# Swapping side chains on a nanobody against SsgG

The target is the Streptomyces protein SsgG: MSRPDLALNICLTLAVSSDLHVRVPVRFSYVCADPYAVQISFNITADRKVHWTFARELLAQGMKAAVGLGDIRIAPIESLLDQRFSIELEPPDGFARLEGPVAPIKAWIAKTHEVVPAGSEAGLVDIDRFLEEILTS

The starting nanobody, numbered sequentially along its chain: QVQLVESGGGLVQAGGSLRLSCAASGFTFPPFFMAWYRQAPGKEREWVAAISVFDGDTKYADSVKGRFTISRDNAKNTVYLQMNSLKPEDTAVYYCYVYSFGEYWGQGTQVTVSA

In silico complex, binder last:
């Protein structure tokens, strides 16, 4: 049986000021063919997309404590009502800080772990394709 | 190069109308949203109206609700502010603002509302 690809469509908040918050629709995706990674995507127009690919474990750890790698930083935020997180994206000539609820992200990560448990990702890596890339490069 | 070109400011009597426009270009990433801010003499710059590029949702500061309307040309990265029922309190320099993985500001256009 092939393992399903998983997606979460959610609105995160870009806080411009205390009085101005903008909802930003994002899509988190996980595919079993790339089992160590998740992707966050912005569909700004029908033919314009912006995305980042990063470690699934970075997202999981970022729900609990401040973590970062390269142009991505993820951290929990103190909140009186529910757990929230921030994600900061720093492309070479830009920066965005988005905020959202931990619970849906955490539930989605758990679903990805039901399909591909942490520590079993190596069993899904295409060994033939990996060796081909090494041997021919 | 990012470029914000504003127009439409001027002098108008209370109760009158003005329409501001701002053409935005030169962005590496498409905008997330576009907005208007204003700054009266001796005051801090304040947010006036915003429009989302994603769904066209609009937001307004309480002081301008019902009088100002923000809109965007779908075919262009151009944002408008229709200002009706103007009051002397609306006198300010109005700034075009674009967020696209960073903040970008226009040079500002003066709006003066005489009593």
């Amino acid at each position: 049986m092939s393992r399903p690809d998983l997606a979460l469509n959610i609105c995160l908040t870009l806080a411009v000021s205390s009085d101005l918050h903008v909802r930003v629709p994002v899509r988190f995706s996980y595919v079993c063919a790339d089992p160590y990674a998740v992707q966050i995507s912005f569909n700004i127009t029908a033919d314009r997309k912006v995305h980042w690919t990063f470690a699934r474990e970075l997202l999981a750890q970022g729900m609990k404590a401040a973590v970062g790698l390269g142009d991505i930083r993820i951290a929990p935020i103190e909140s009186l009502l529910d757990q929230r997180f921030s994600i900061e994206l720093e492309p070479p000539d830009g920066f965005a800080r988005l905020e959202g609820p931990v619970a849906p992200i955490k539930a989605w990560i758990a679903k990805t772990h039901e399909v591909v448990p942490a520590g079993s990702e190596a069993g899904l890596v295409d060994i033939d394709r990996f060796l081909e890339e090494i041997l021919t490069s | 190069q990012v470029q914000l070109v504003e127009s439409g400011g001027g002098l108008v009597q209370a109760g009158g109308s003005l329409r501001l426009s701002c053409a935005a270009s030169g962005f590496t990433f498409p905008p997330f949203f576009m907005a208007w801010y204003r700054q009266a003499p001796g005051k801090e710059r304040e947010w006036v109206a915003a429009i989302s590029v994603f769904d066209g949702d609009t937001k307004y500061a309480d002081s301008v609700k019902g009088r100002f309307t923000i809109s965007r040309d779908n075919a262009k990265n151009t944002v408008y502010l229709q200002m009706n029922s103007l009051k002397p309190e609306d006198t300010a320099v109005y700034y075009c603002y674009v967020y696209s993985f960073g903040e970008y500001w226009g040079q500002g256009t003066q709006v003066t509302v005489s009593a």

Every structure and every change in binding described here is a computed prediction, not a measurement.

## Variant 1: P30Y

The binder's P30, in CDR1, rests against target residues I44 and R48. With tyrosine in its place, predicted affinity falls below that of the starting design, which remains the incumbent.

No reliable binding arrangement emerges, so there are no new contacts to inspect. Proline is compact and restricts the backbone, and the loop may benefit from either property.

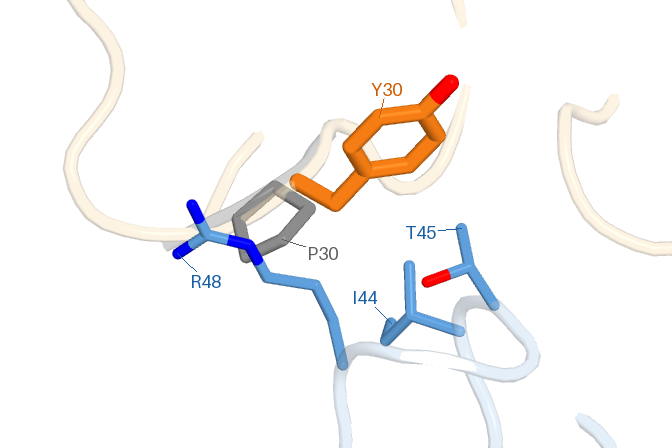
P30Y, with the old side chain in gray, the new one in orange, and target residues I44, T45 and R48 in blue. These views use one predicted model apiece and draw its polar contacts as dashes; a bond that most other predictions lack is treated as absent in the text.

## Variant 2: F29W + P30Y + S52N + Y99F

In CDR1, F29 touches target V50 and P91, and P30 touches target I44 and R48. S52 in CDR2 has no steady partner, while Y99 in CDR3 meets target L14 and hydrogen-bonds to the target backbone at F95. With these swaps, the binder's predicted hold tightens, and this variant becomes the incumbent.

W29 keeps the same partners, and Y30 keeps only target I44. N52 reaches target V22 and hydrogen-bonds to the backbone of target R23. F99 gives up the hydrogen bond but adds target A96. The larger ring at 29 and the new bond at 52 are plausible contributors, but no single swap can take the credit.

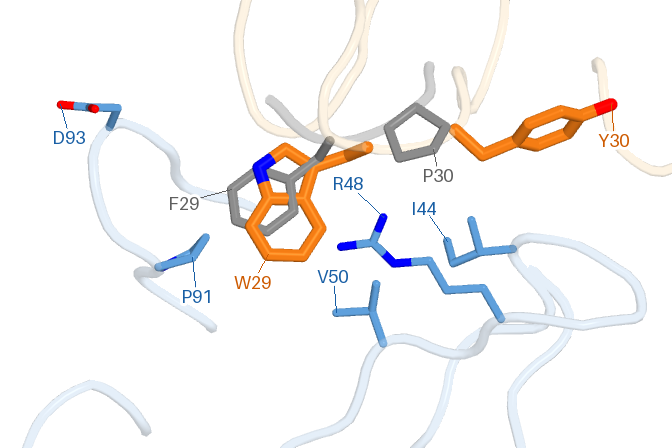
P30Y and F29W with target residues I44, R48, V50, P91 and D93.

## Variant 3: F32V + F33Y + F54L + F99V

These binder phenylalanines cover nonpolar side chains on the target's strands. F32 contacts target L14, V24 and F42; F33 contacts target L14, V16 and V22; F54 contacts target V24 and P25; and F99 contacts target L14 and A96. The predicted verdict is a severely impaired binder, and the incumbent stays.

The variant finds no convincing placement. Three swaps shrink a side chain and the fourth adds a hydroxyl among nonpolar neighbors, so poorer hydrophobic packing is a likely cause.

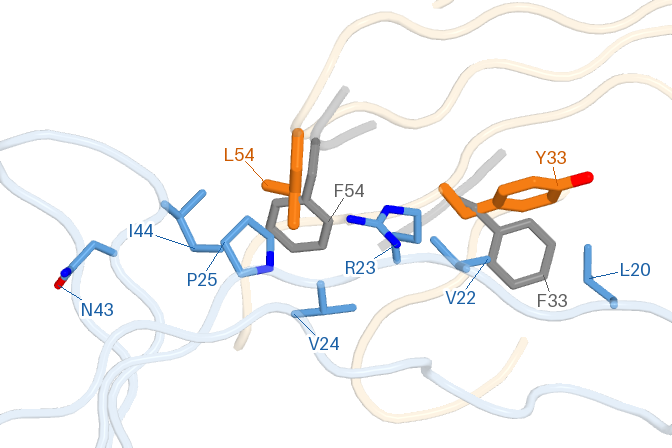
F54L and F33Y with target residues including L20, V22, V24 and P25.

## Variant 4: F33W + N52E + F54I + D55G

The binder's F33 sits on target L14, V16 and V22. In CDR2, N52 meets target V22 and the R23 backbone, F54 covers target V24 and P25, and D55 forms a salt bridge with target R23. Were the binder to take on these swaps, the expected result would be a large loss of binding, so none is kept.

The modelled complex is too uncertain to read. Glycine cannot form the salt bridge and tryptophan may crowd its neighbors, but the four effects cannot be separated.

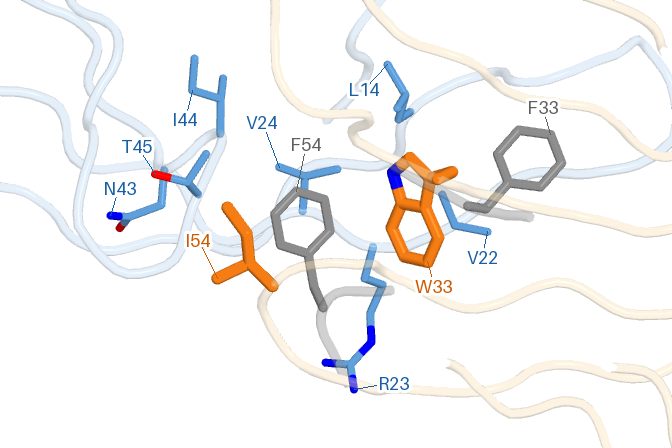
F33W and F54I with target residues including L14, V22, V24 and I44.

## Variant 5: F101L

F101 in CDR3 nestles among target W52, L89, P91 and A96, and its backbone hydrogen-bonds to that of target F95. Predicted affinity after F101L stands far below that of the incumbent, so F101 stays.

This swap alone leaves the binder without a dependable docking position. Leucine is still hydrophobic and has the same backbone groups, which suggests that the site needs the size and flat shape of the ring.

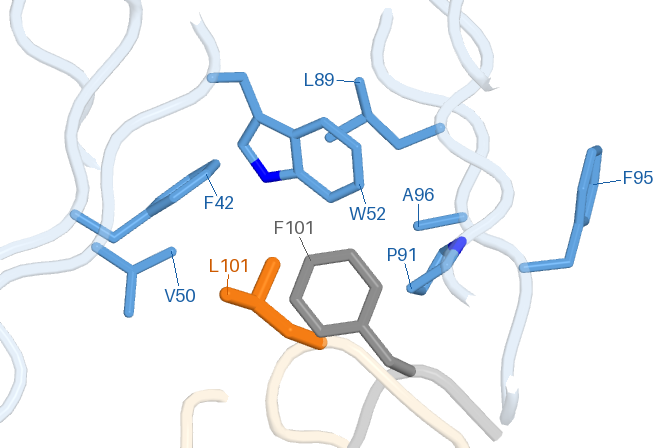
F101L with target residues including W52, L89, P91, F95 and A96.

## Variant 6: Y30P + D57E

The binder's Y30 leans on target I44, while D57 in CDR2 has no lasting contact. With proline restored and the acid lengthened, the modelled grip tightens, and both swaps are carried forward.

P30 still touches target I44, and E57 forms a salt bridge with target R23, probably because glutamate reaches one carbon farther. The binder's K59 also gains a hydrogen bond to the backbone of target H21. The return to proline fits variant 1, though either swap could be responsible here.

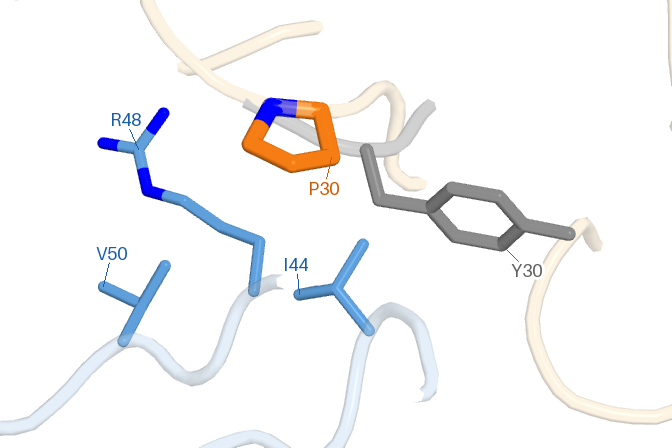
Y30P with target residues I44, R48 and V50.

## Variant 7: P31T

P31, the next residue along CDR1, makes no steady contact with the target. The computed verdict on threonine here is an improved binder, which takes over as the incumbent.

T31 has no steady partner either. However, the binder's W29 now touches target P92 and hydrogen-bonds to its backbone. Removing this proline may let the loop settle differently, an example of how a swap could act through a neighbor.

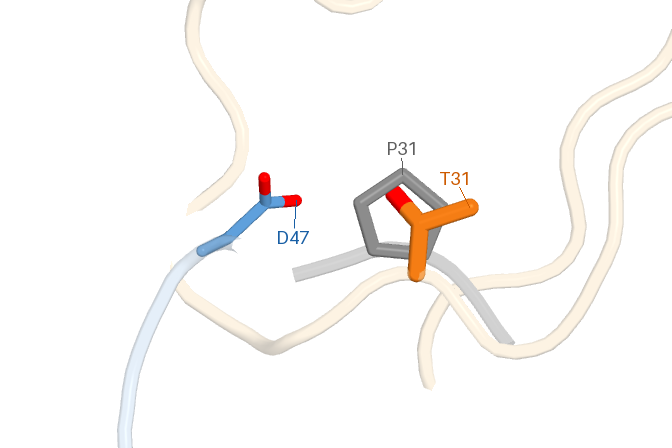
P31T with target residue D47.

## Variant 8: T31P + N52E + V53W + F99Y

Neither T31 nor CDR2's V53 steadily touches the target. The binder's N52 bonds to the backbone of target R23, and F99 lies against target L14 and A96. Were the binder to adopt this set, the predicted result would be a loss of binding, so the incumbent stands.

E52 keeps the backbone bond, packs against target V22 and R23, and adds a salt bridge to the latter. Y99 regains the bond to target F95, while P31 and W53 find no steady partner. Meanwhile, W29 loses target P91 and P92, possibly because proline is back at 31. That loss may outweigh the gains: new polar contacts do not guarantee a better design.

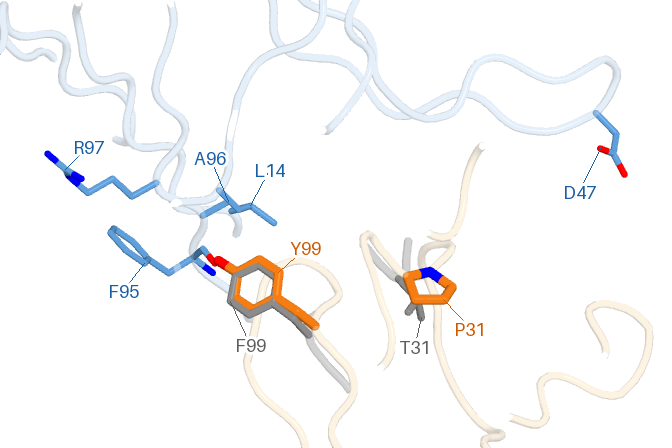
F99Y and T31P with target residues L14, D47, F95, A96 and R97.

## Variant 9: W29Y + F99K

The binder's W29 covers target V50, P91 and P92 and bonds to the P92 backbone, while F99 covers target L14 and A96. Computed affinity after these swaps lies far below that of the incumbent, and both are dropped.

The binder now sits differently, with Y29 on target L69 and K99 on target F130. Burying a charged lysine in the original nonpolar patch would be costly and may explain the move, though the smaller ring at 29 could contribute.

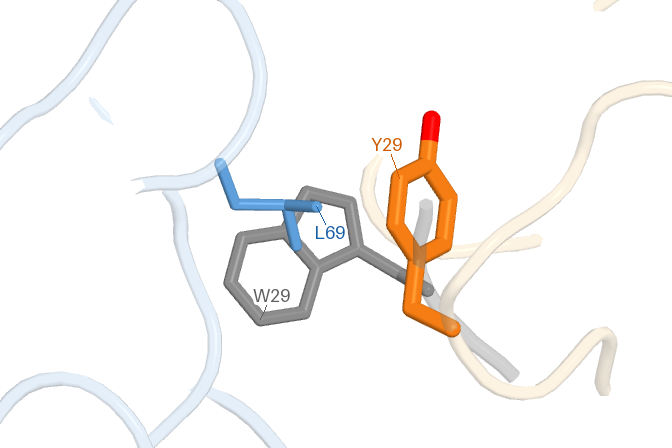
W29Y with target residue L69, the old binder laid onto the new pose.

## Variant 10: P30Y

In the present incumbent, P30 rests on target V50. With tyrosine there, the binder's predicted hold loosens, so proline is retained.

Y30 only grazes target N43, and W29 loses both its packing and its hydrogen bond with target P92. This swap has now hurt on its own in two backgrounds, suggesting that variant 2 gained despite it. Proline may help position the neighboring ring.

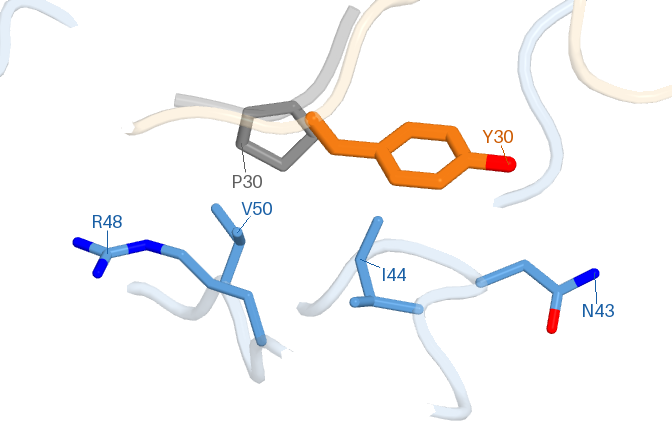
P30Y with target residues N43, I44, R48 and V50.

## Variant 11: W29M + D55Q

The binder's W29 engages target V50, P91 and P92, and D55 pairs with target R23. The predicted verdict is a greatly impaired binder, leaving the incumbent in place.

No trustworthy complex results. Methionine lacks tryptophan's broad face and ring NH, and neutral glutamine cannot make a salt bridge. Either loss, or both, could account for the decline.

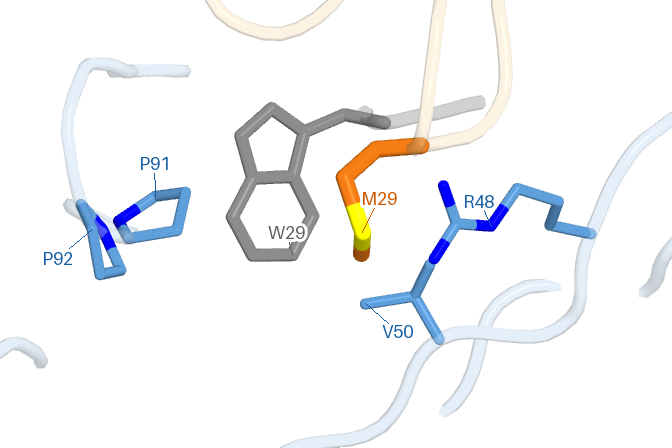
W29M, laid onto the earlier design's pose, with target residues R48, V50, P91 and P92.

## Variant 12: F99I

F99 in CDR3 lies against target L14 and A96. Were the binder to take isoleucine here, the expected result would be a steep loss of binding, so phenylalanine remains.

I99 contacts target V16 and L20 instead. The binder's F33 loses target L14, and W29 trades target P92 for target W52 and D93. A shorter, branched side chain apparently cannot fill the ring's place, and the disturbance spreads across the interface.

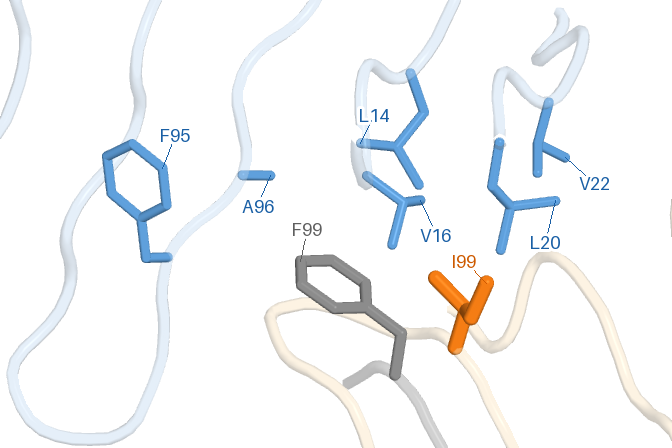
F99I with target residues including L14, V16, L20 and A96.

## Variant 13: K59Q

K59 in CDR2 hydrogen-bonds to the backbone of target H21. Predicted affinity after K59Q stands above that of the incumbent, and the swap is adopted.

Q59 preserves the bond and also packs against target L20, although the binder's F32 loses target L14. A neutral amide may suit a spot beside leucine better than a charged amine does.

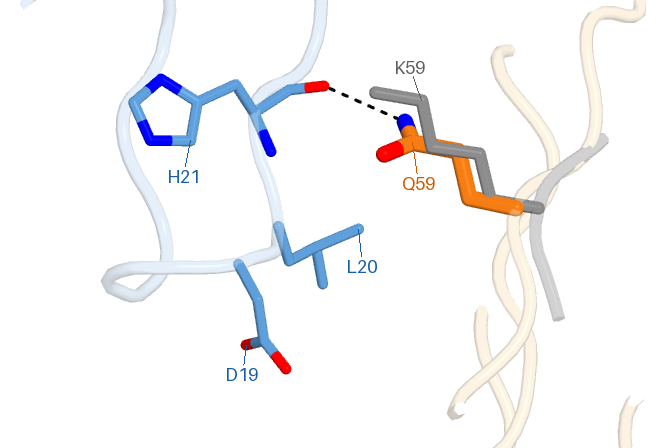
K59Q with target residues D19, L20 and H21.

## Variant 14: W29F + F32I + D55E + F101I

The binder's W29 touches target V50, P91 and P92, F32 touches target V24 and F42, and D55 pairs with target R23. F101 sits among target F42, W52, L89, P91, F95 and A96. With these swaps, the modelled hold loosens sharply, and the incumbent is kept.

The variant cannot be placed with confidence. Given variant 5, losing the ring at 101 is the leading suspect, but the other swaps may add to the damage.

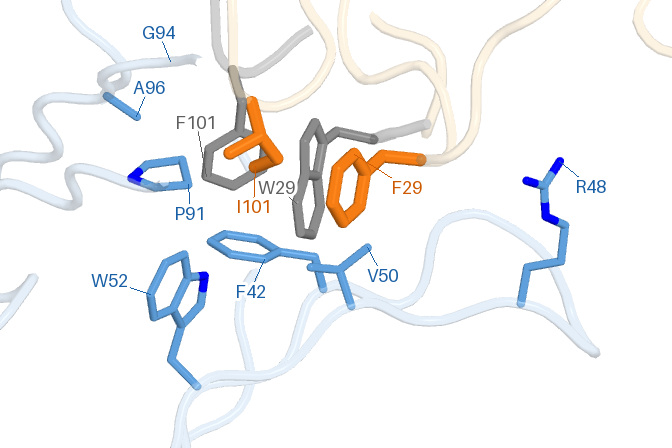
F101I and W29F with target residues including F42, V50, W52, P91 and A96.

## Variant 15: Q59Y

The binder's Q59 touches target L20 and bonds to the backbone of target H21. The computed verdict on tyrosine is an impaired binder, so glutamine stays.

Y59 keeps the packing but loses the hydrogen bond. Elsewhere, F32 regains target L14 and N52 regains target V22, apparently without making up the difference. Of the three residues tried at 59, only glutamine both packs and bonds, which may explain its advantage.

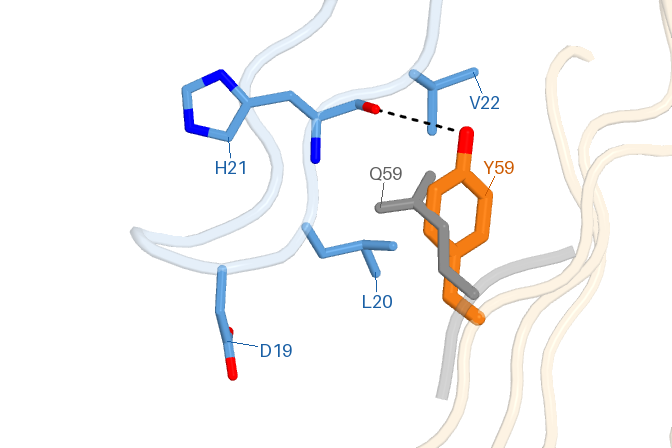
Q59Y with target residues D19, L20, H21 and V22.

## The final design: F29W + P31T + S52N + D57E + K59Q + Y99F

The best design is variant 13, which is predicted to bind far better than the starting nanobody.

Its sequence: QVQLVESGGGLVQAGGSLRLSCAASGFTWPTFFMAWYRQAPGKEREWVAAINVFDGETQYADSVKGRFTISRDNAKNTVYLQMNSLKPEDTAVYYCYVFSFGEYWGQGTQVTVSA

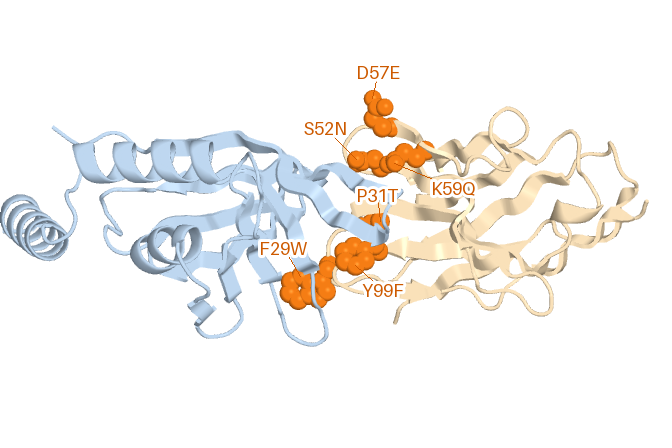
The whole final complex, with the target in pale blue, the binder in pale orange, and side chains that differ from the start as orange spheres.

## What SsgG wants from a binder

The predictions favor aromatic rings spread over a largely nonpolar surface. The clearest cases are the binder's F101, among target W52, L89 and P91, and F99, on target L14 and A96. A single aliphatic swap at either sharply weakens predicted binding. W29, F32, F33 and F54 extend the aromatic cover, though they are changed only in combination with other swaps.

Around these rings, the predictions favor polar side chains with specific partners: N52 and Q59 bond to the target backbone at R23 and H21, and acidic D55 pairs with target R23. E57 can also reach that arginine, but its salt bridge does not persist in the final complex. In CDR1, proline is preferred at 30 and threonine at 31, probably for their effect on W29.

The changes to avoid, on these predictions, are shrinking the central rings, putting a charge at 99, and placing tyrosine at 30 or 59.